Substitutions in a nanobody against muconolactone Delta-isomerase

The target was muconolactone Delta-isomerase, with this sequence: MALFHVRMDVAIPRDLDPKVRDETIAKEKAYSQELQRSGKWPEIWRIVGQYSNISIFDVESADELHEILWNLPLFPYMNIEIMPLTKHGSDVK

The starting nanobody, numbered sequentially along its chain, was: QVQLVETGGGLVQPGGSLRLSCTASGFEYRPLLWTWYRQAPGKQRELVAVIILINGSTNYTDSVRGRFTISRDNTKNMVYLQMNSLKPEDTAVYYCNVGNFTSWGQGTQVTVSS

Predicted starting complex, target first:
Amino acid sequence: MALFHVRMDVAIPRDLDPKVRDETIAKEKAYSQELQRSGKWPEIWRIVGQYSNISIFDVESADELHEILWNLPLFPYMNIEIMPLTKHGSDVK
Amino acid sequence: QVQLVETGGGLVQPGGSLRLSCTASGFEYRPLLWTWYRQAPGKQRELVAVIILINGSTNYTDSVRGRFTISRDNTKNMVYLQMNSLKPEDTAVYYCNVGNFTSWGQGTQVTVSS
């Protein structure tokens, strides 16, 4: 498994059709929650004061992470920053 | 070109069953998120069921949990919605959708009445 730190900053256009926005947000919530329950998305944290998150993904590869991110319903409105992680030598686990 | 095709709707009595099918084609990326929505007369379209193809994880809106099952045919690019114990409240046009796609197919009508 490969670990990635991912920052997502979301900026939904103010003039997006509210019906499209609501449908997209419902899809996004369902998608992210099922990925979290499956173990692929073990951590998601609100960046205080921003429509942004810091997340940890635990996936098979960078290719899998790319497919997951590309399929996010809100992907067209996101800026995404990715940092690959590995085990630290001080880790006691 | 992206196409979404829903089939399998019809008229059934309360307590009956139907199986809906969805085919999606023409995507540039592999669609991992498949969804069923429904729209009852005079209401907004609502999310009903999801399946994530990476691991087969599923979830449902509360009003259909235990009665509807979303599934994938591993050998075909098709997703199904098995609807059991149908109620008049399930009467709607049912739509499938995938990923971040924002356009809709024609849907398939499900009518539950005695």

Every structure and every effect on binding described here was predicted by computation, not measured.

The first trial combined L32->Y in the binder's CDR1 with I54->F in CDR2, and was expected to hurt greatly. L32 had rested against the target's E67, I68 and N71, and I54 also touched I68. The variant could not be placed reliably. Two aromatic rings may have crowded one patch, and the starting sequence remained the working design.

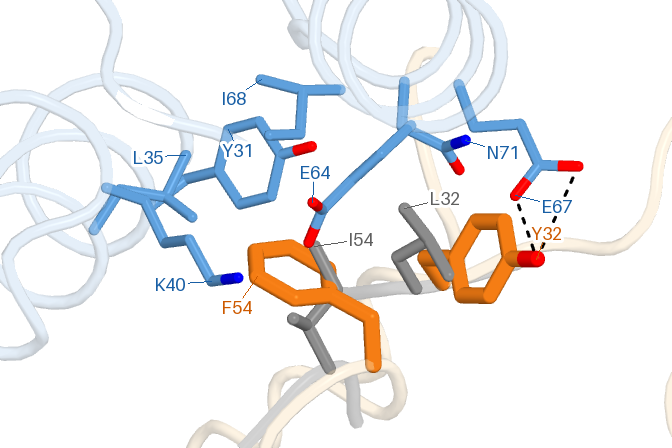
I54->F and L32->Y near target E67, I68 and N71, with old side chains gray, new ones orange and target residues blue. Here and below, any dashes link polar atoms that lie close in one sampled model; only those that persist from model to model count as bonds in the text.

R30->Y with L33->Y, both in CDR1, scored below the working design and was dropped. Tyrosine at 30 kept the backbone hydrogen bond to target N71 but could not replace arginine's salt bridge to target E67. Y33 retained leucine's contacts with target K27, Y31 and P73 and added a hydrogen bond to the N71 backbone. Binder R45 also lost its salt bridge to target E23, so the new bonds may not have repaid two lost charge pairs.

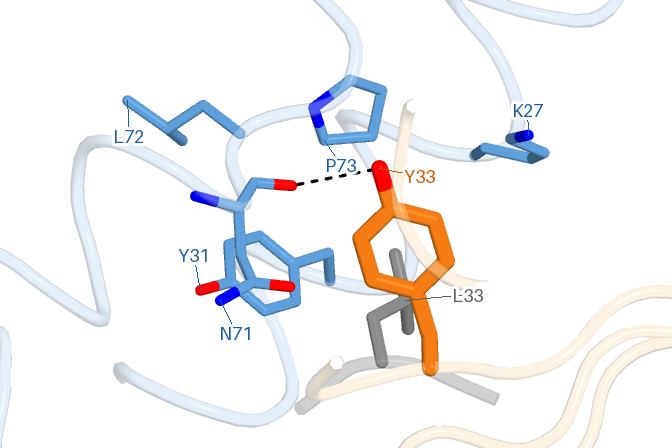
L33->Y among target K27, Y31, N71 and P73.

With I52->L in CDR2 and V98->M in CDR3, the modelled interface deteriorated, and neither was kept. L52 met the same target residues as isoleucine, Y31, E34 and L35, while position 98 only grazed target K27 either way. Elsewhere, binder N55 lost its hydrogen bond to target S38, and binder L33 and N100 lost contact with target P73 and P76 respectively, suggesting a small shift in fit.

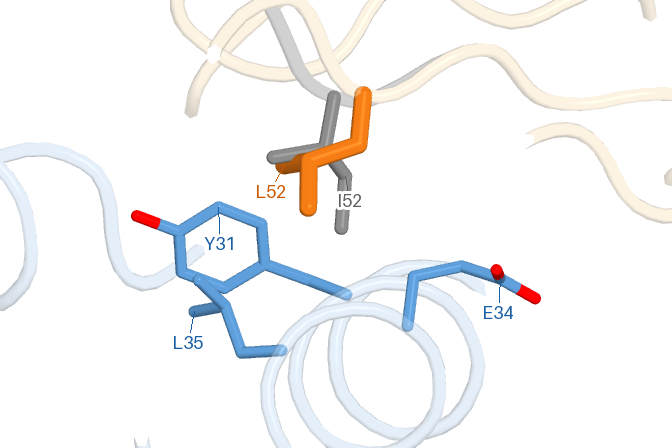
I52->L beside target Y31, E34 and L35.

A variant carrying R30->K and I52->K was expected to be a much weaker binder and was discarded. It yielded no dependable complex. Lysine could in principle preserve the charge pairing of R30 with target E67, so the likelier problem was a charge at 52, against the largely nonpolar surface of target Y31 and L35.

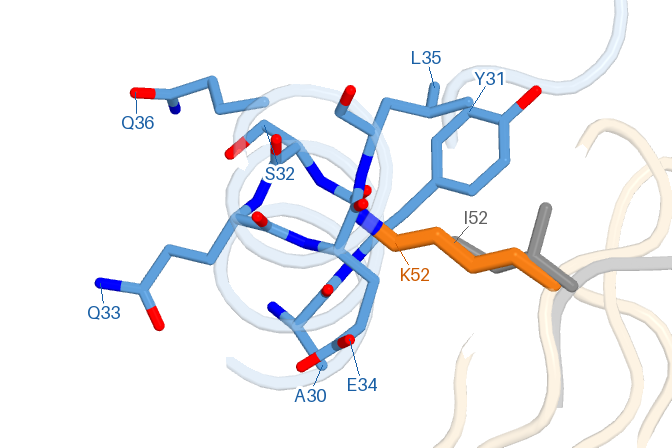
I52->K laid onto the earlier design's pose, near target Y31, E34 and L35.

The next trial paired L33->Y with N55->W in CDR2 and scored far below the working design. Its position on the target was uncertain. Y33 had been accommodated earlier, albeit in a poorer design, which cast suspicion on the bulky tryptophan replacing N55 and its hydrogen bond to target S38. Both were set aside.

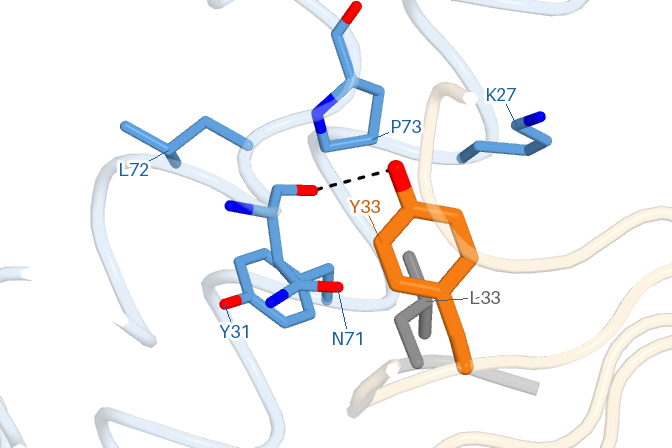
L33->Y with target K27, Y31, N71 and P73.

I52->A together with F101->W in CDR3 was also expected to hurt greatly and was not retained. No trustworthy arrangement emerged. Alanine would remove most of the side chain covering target Y31, E34 and L35. F101 had bonded to target K27 through its backbone, so a larger ring offered no obvious benefit.

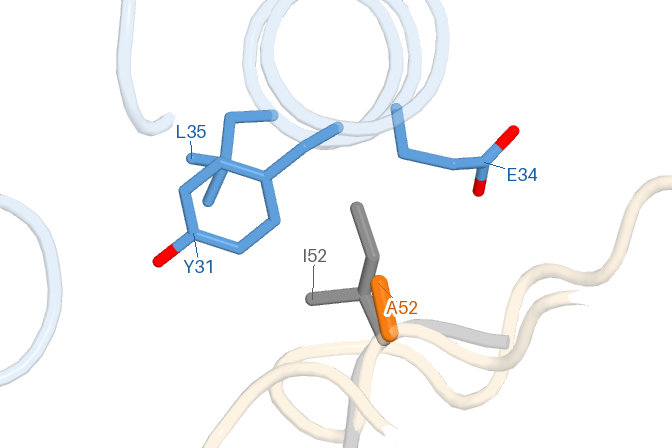
I52->A facing target Y31, E34 and L35.

The modelled interface deteriorated with P31->S and T35->V in CDR1, leaving the working design as it was. Position 31 remained marginal to target N71, and V35 lay against target K27 as threonine had. However, binder R30 lost its backbone bond to N71 and binder I52 lost contact with target L35, so the effect may have been indirect.

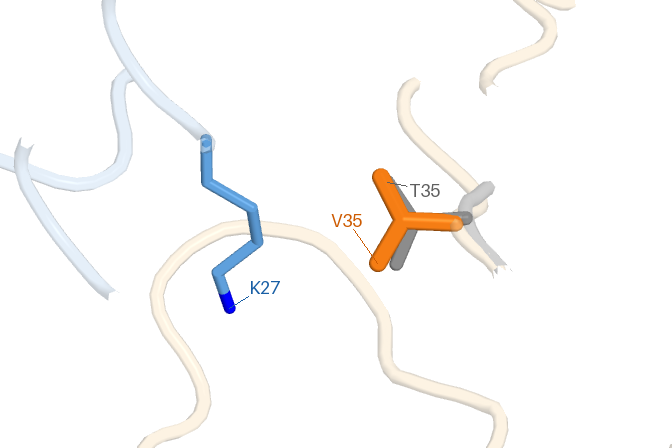
T35->V next to target K27.

I52->Q with G99->M in CDR3 scored far below the working design and was rejected. The model could not settle on a complex. Glutamine put a polar amide at a mostly hydrophobic contact, while methionine added bulk where the G99 backbone had bonded to target K27. Either could have been responsible.

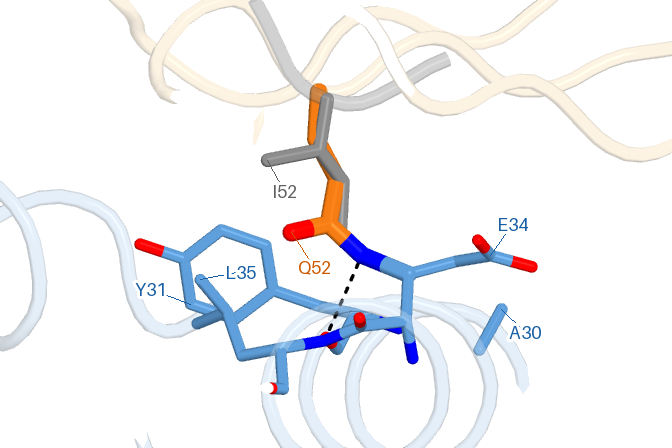
I52->Q near target A30, Y31, E34 and L35.

I52->V and N55->I, both in CDR2, were expected to help, and this variant became the working design. V52 kept contact with target Y31 and E34 but no longer reached L35. I55 exchanged asparagine's hydrogen bond to target S38 for packing against E34, L35, S38 and K40. Together the two branched side chains seemed to cover this stretch more fully, though their contributions were not separated.

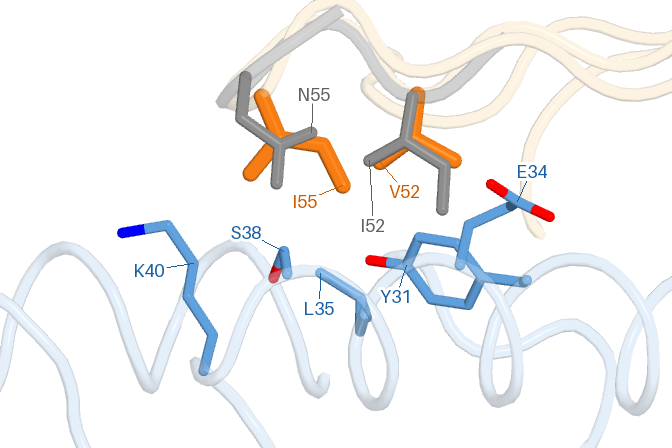
I52->V and N55->I along target Y31, E34, L35, S38 and K40.

When N59->H in CDR2 was combined with G99->S, the modelled interface deteriorated sharply, and the pair was dropped. Histidine lost the hydrogen bond from N59 to target E34 and hardly reached that residue. S99 kept the backbone bond to target K27 and gained packing and a hydrogen bond with target N71. The lost E34 bond was the clearest cost, but strain from replacing glycine was also possible.

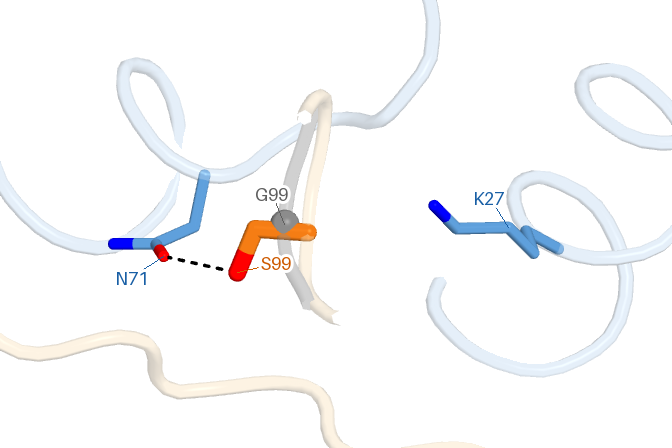
G99->S with target K27 and N71.

L33->N with S57->Y in CDR2 was expected to give a much weaker binder and went no further. No reliable placement was found. Asparagine would offer less nonpolar surface to target K27, Y31 and P73, and tyrosine was probably too large to reproduce the close hydrogen bond from S57 to target E34.

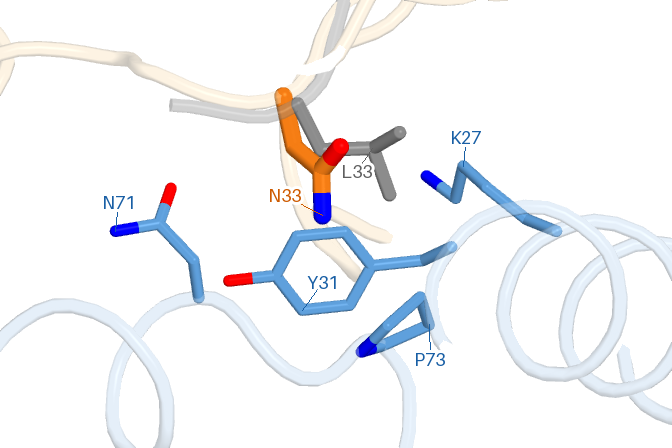
L33->N laid onto the earlier design's pose, near target K27, Y31, N71 and P73.

The trial of L32->Y with V50->L in CDR2 scored far below the working design, which stayed in place. Y32 hydrogen-bonded to target E67 and kept the backbone bond to N71, but gave up leucine's packing against I68 and N71. L50 touched target A30 as valine had. Binder N97 and F101 both lost their bonds to target K27, suggesting that the added bulk displaced the nanobody.

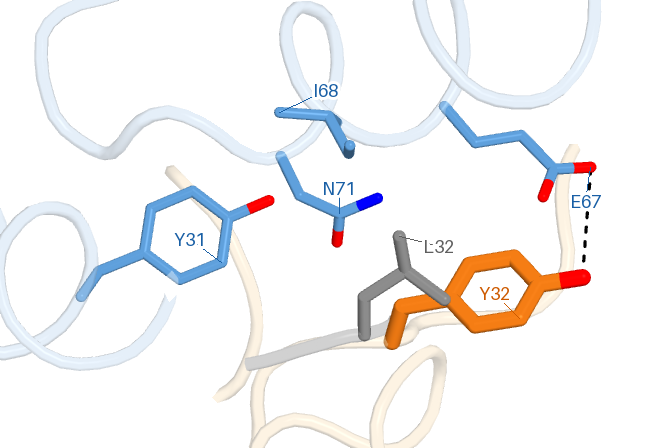
L32->Y beside target Y31, E67, I68 and N71.

L32->S and N97->F in CDR3 were together expected to hurt greatly and were discarded. The resulting complex was too uncertain to interpret. Serine would leave much of leucine's space by target E67, I68 and N71 empty, and a phenylalanine side chain could not make the hydrogen bond from N97 to target K27.

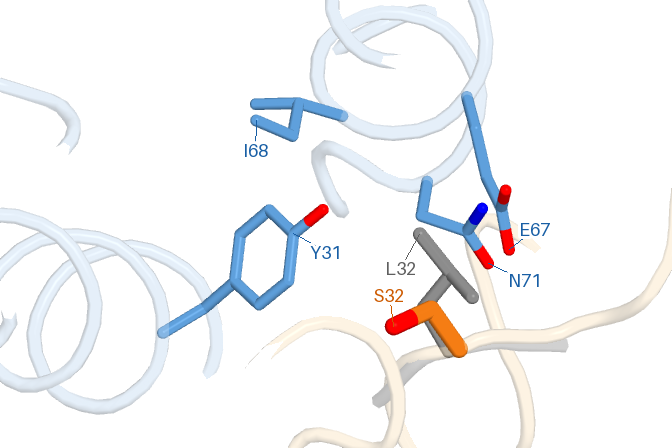
L32->S facing target Y31, E67, I68 and N71.

With V50->D and N100->H in CDR3, the design was expected to be a far weaker binder, so neither was adopted. Again there was no credible complex. Aspartate placed a charge against the methyl group of target A30. Histidine may have fitted poorly where N100 had bonded to the target W70 backbone and rested against P73 and P76.

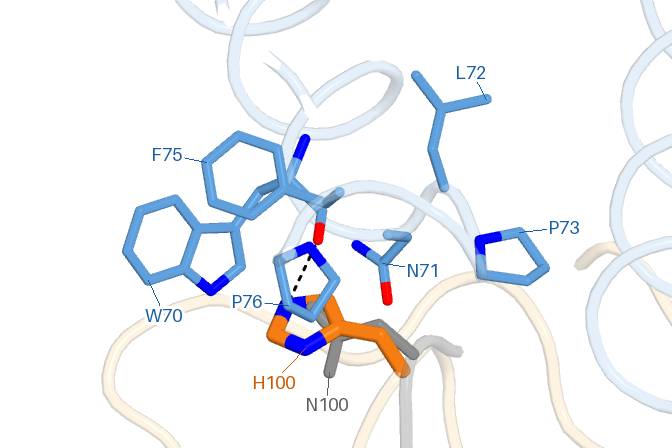
N100->H near target W70, P73 and P76.

The modelled interface improved with E28->P and P31->I in CDR1, and both entered the working design. The contacts did not explain this: position 28 had no consistent contact before or after, and position 31 still only brushed target N71. Relocating the proline may have favored a useful loop shape.

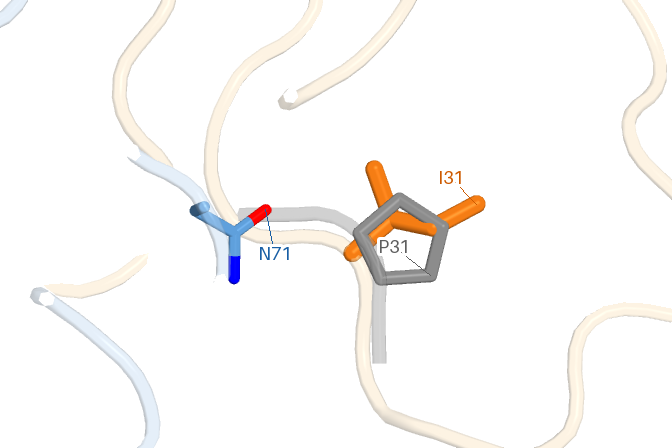
P31->I near target N71.

L32->K with T58->V in CDR2 scored about level with the working design and was not carried forward. K32 lost contact with target I68 but kept its packing and backbone bond with N71 and formed a salt bridge to E67. Binder R30 gained a salt bridge to target D63, while position 58 stayed peripheral to target E34. Lysine's long aliphatic stem and positive tip plausibly made it a fair exchange for leucine.

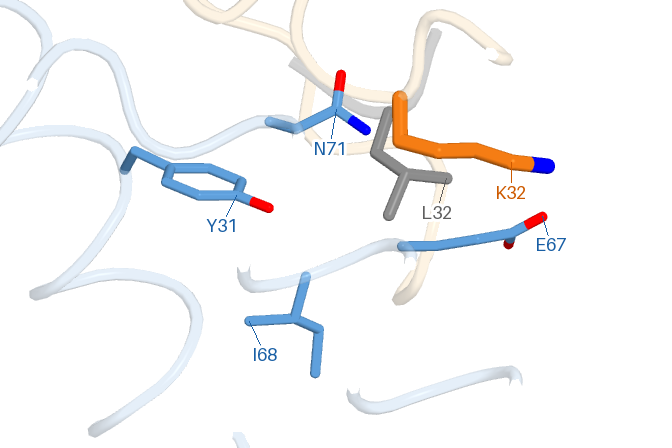
L32->K among target Y31, E67, I68 and N71.

L32->D with T35->E was expected to hurt greatly and was rejected. D32 gained a hydrogen bond to target Y31 but lost packing against E67 and I68 and brought a negative charge close to E67. The salt bridge from binder R30 to E67 disappeared. E35 formed a salt bridge to target K27, although binder L33 lost contact with that lysine. Given the result with K32, charge repulsion was a likely contributor.

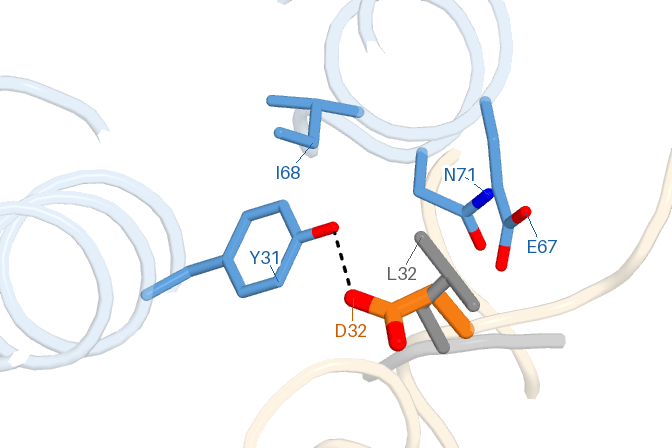
L32->D near target Y31, E67, I68 and N71.

Y29->F in CDR1 with G99->A was expected to make little difference, and the working design was retained. F29 still lay against target W70 and also reached N71. A99 preserved the backbone bond to target K27 and touched N71, while binder N100 lost its bond to the W70 backbone. The gains and the loss may have cancelled, and a methyl group at 99 appeared tolerable.

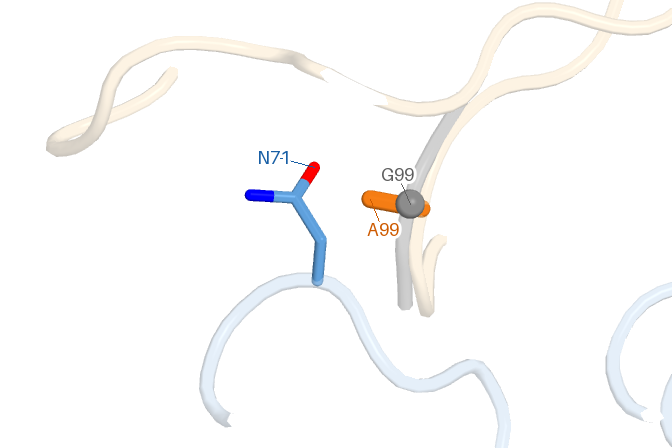
G99->A beside target N71.

L53->P in CDR2 with F101->A scored above the working design and replaced it. Position 53 had no stable target contact in either form, and A101 lost the backbone bond to target K27. The new contacts arose in CDR1, where binder F27 reached target N71 and binder Y29 packed against and hydrogen-bonded to target H66. Altered loop geometry may have reseated the nanobody, but the local contacts did not account for the gain.

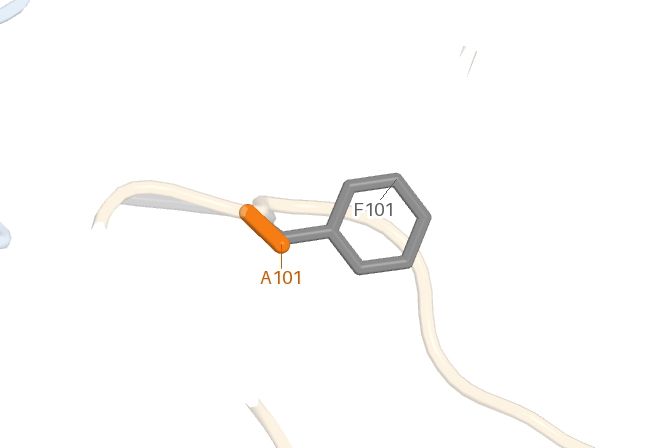
F101->A, with no target residue close enough to be drawn.

That variant was the best overall, carrying E28->P, P31->I, I52->V, L53->P, N55->I and F101->A. It scored far above the start, with a confidently predicted interface, and its sequence was: QVQLVETGGGLVQPGGSLRLSCTASGFPYRILLWTWYRQAPGKQRELVAVIVPIIGSTNYTDSVRGRFTISRDNTKNMVYLQMNSLKPEDTAVYYCNVGNATSWGQGTQVTVSS

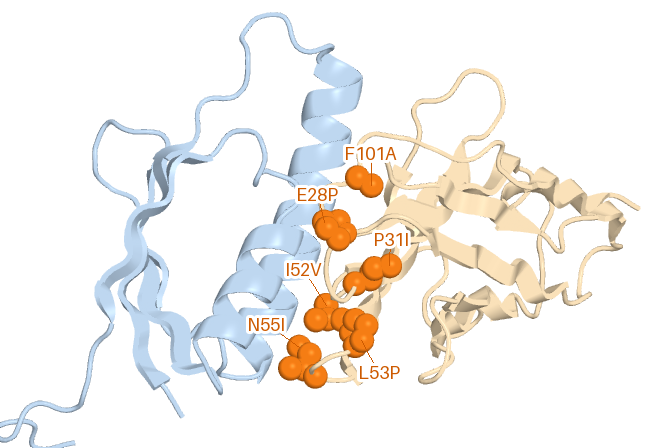
The whole final complex, with the target pale blue, the binder pale orange and side chains that differ from the start shown as orange spheres.

For this target, the predictions favored a binder with CDR1 seated along target H66 to N71. That meant an aromatic residue at binder 29 against W70, arginine at 30 pairing with E67, and backbone bonds from 30 and 32 to N71. Binder 32 suited leucine or lysine, and leucine at 33 covered target K27, Y31 and P73. In CDR2, they favored compact hydrophobic residues at 50, 52, 54 and 55, particularly V52 with I55, along target A30 to K40 and I68, with small polar S57 and N59 bonding to target E34. Target K27 was held by binder N97 and the CDR3 backbone, with glycine or alanine at 99, while binder N100 met target W70, P73 and P76, and framework Y37 and R45 engaged target E23. The prolines at binder 28 and 53 belonged to favored pairs, possibly through loop shape.

The predictions argued against negative charge near target E67, against tyrosine or serine at binder 32, and against alanine, leucine or polar residues at 52. Enlarging side chains at established contacts generally went with poorer scores, and an added hydrogen bond or salt bridge often accompanied losses elsewhere. Because all substitutions were tested in pairs, these preferences remained inferences about the individual positions.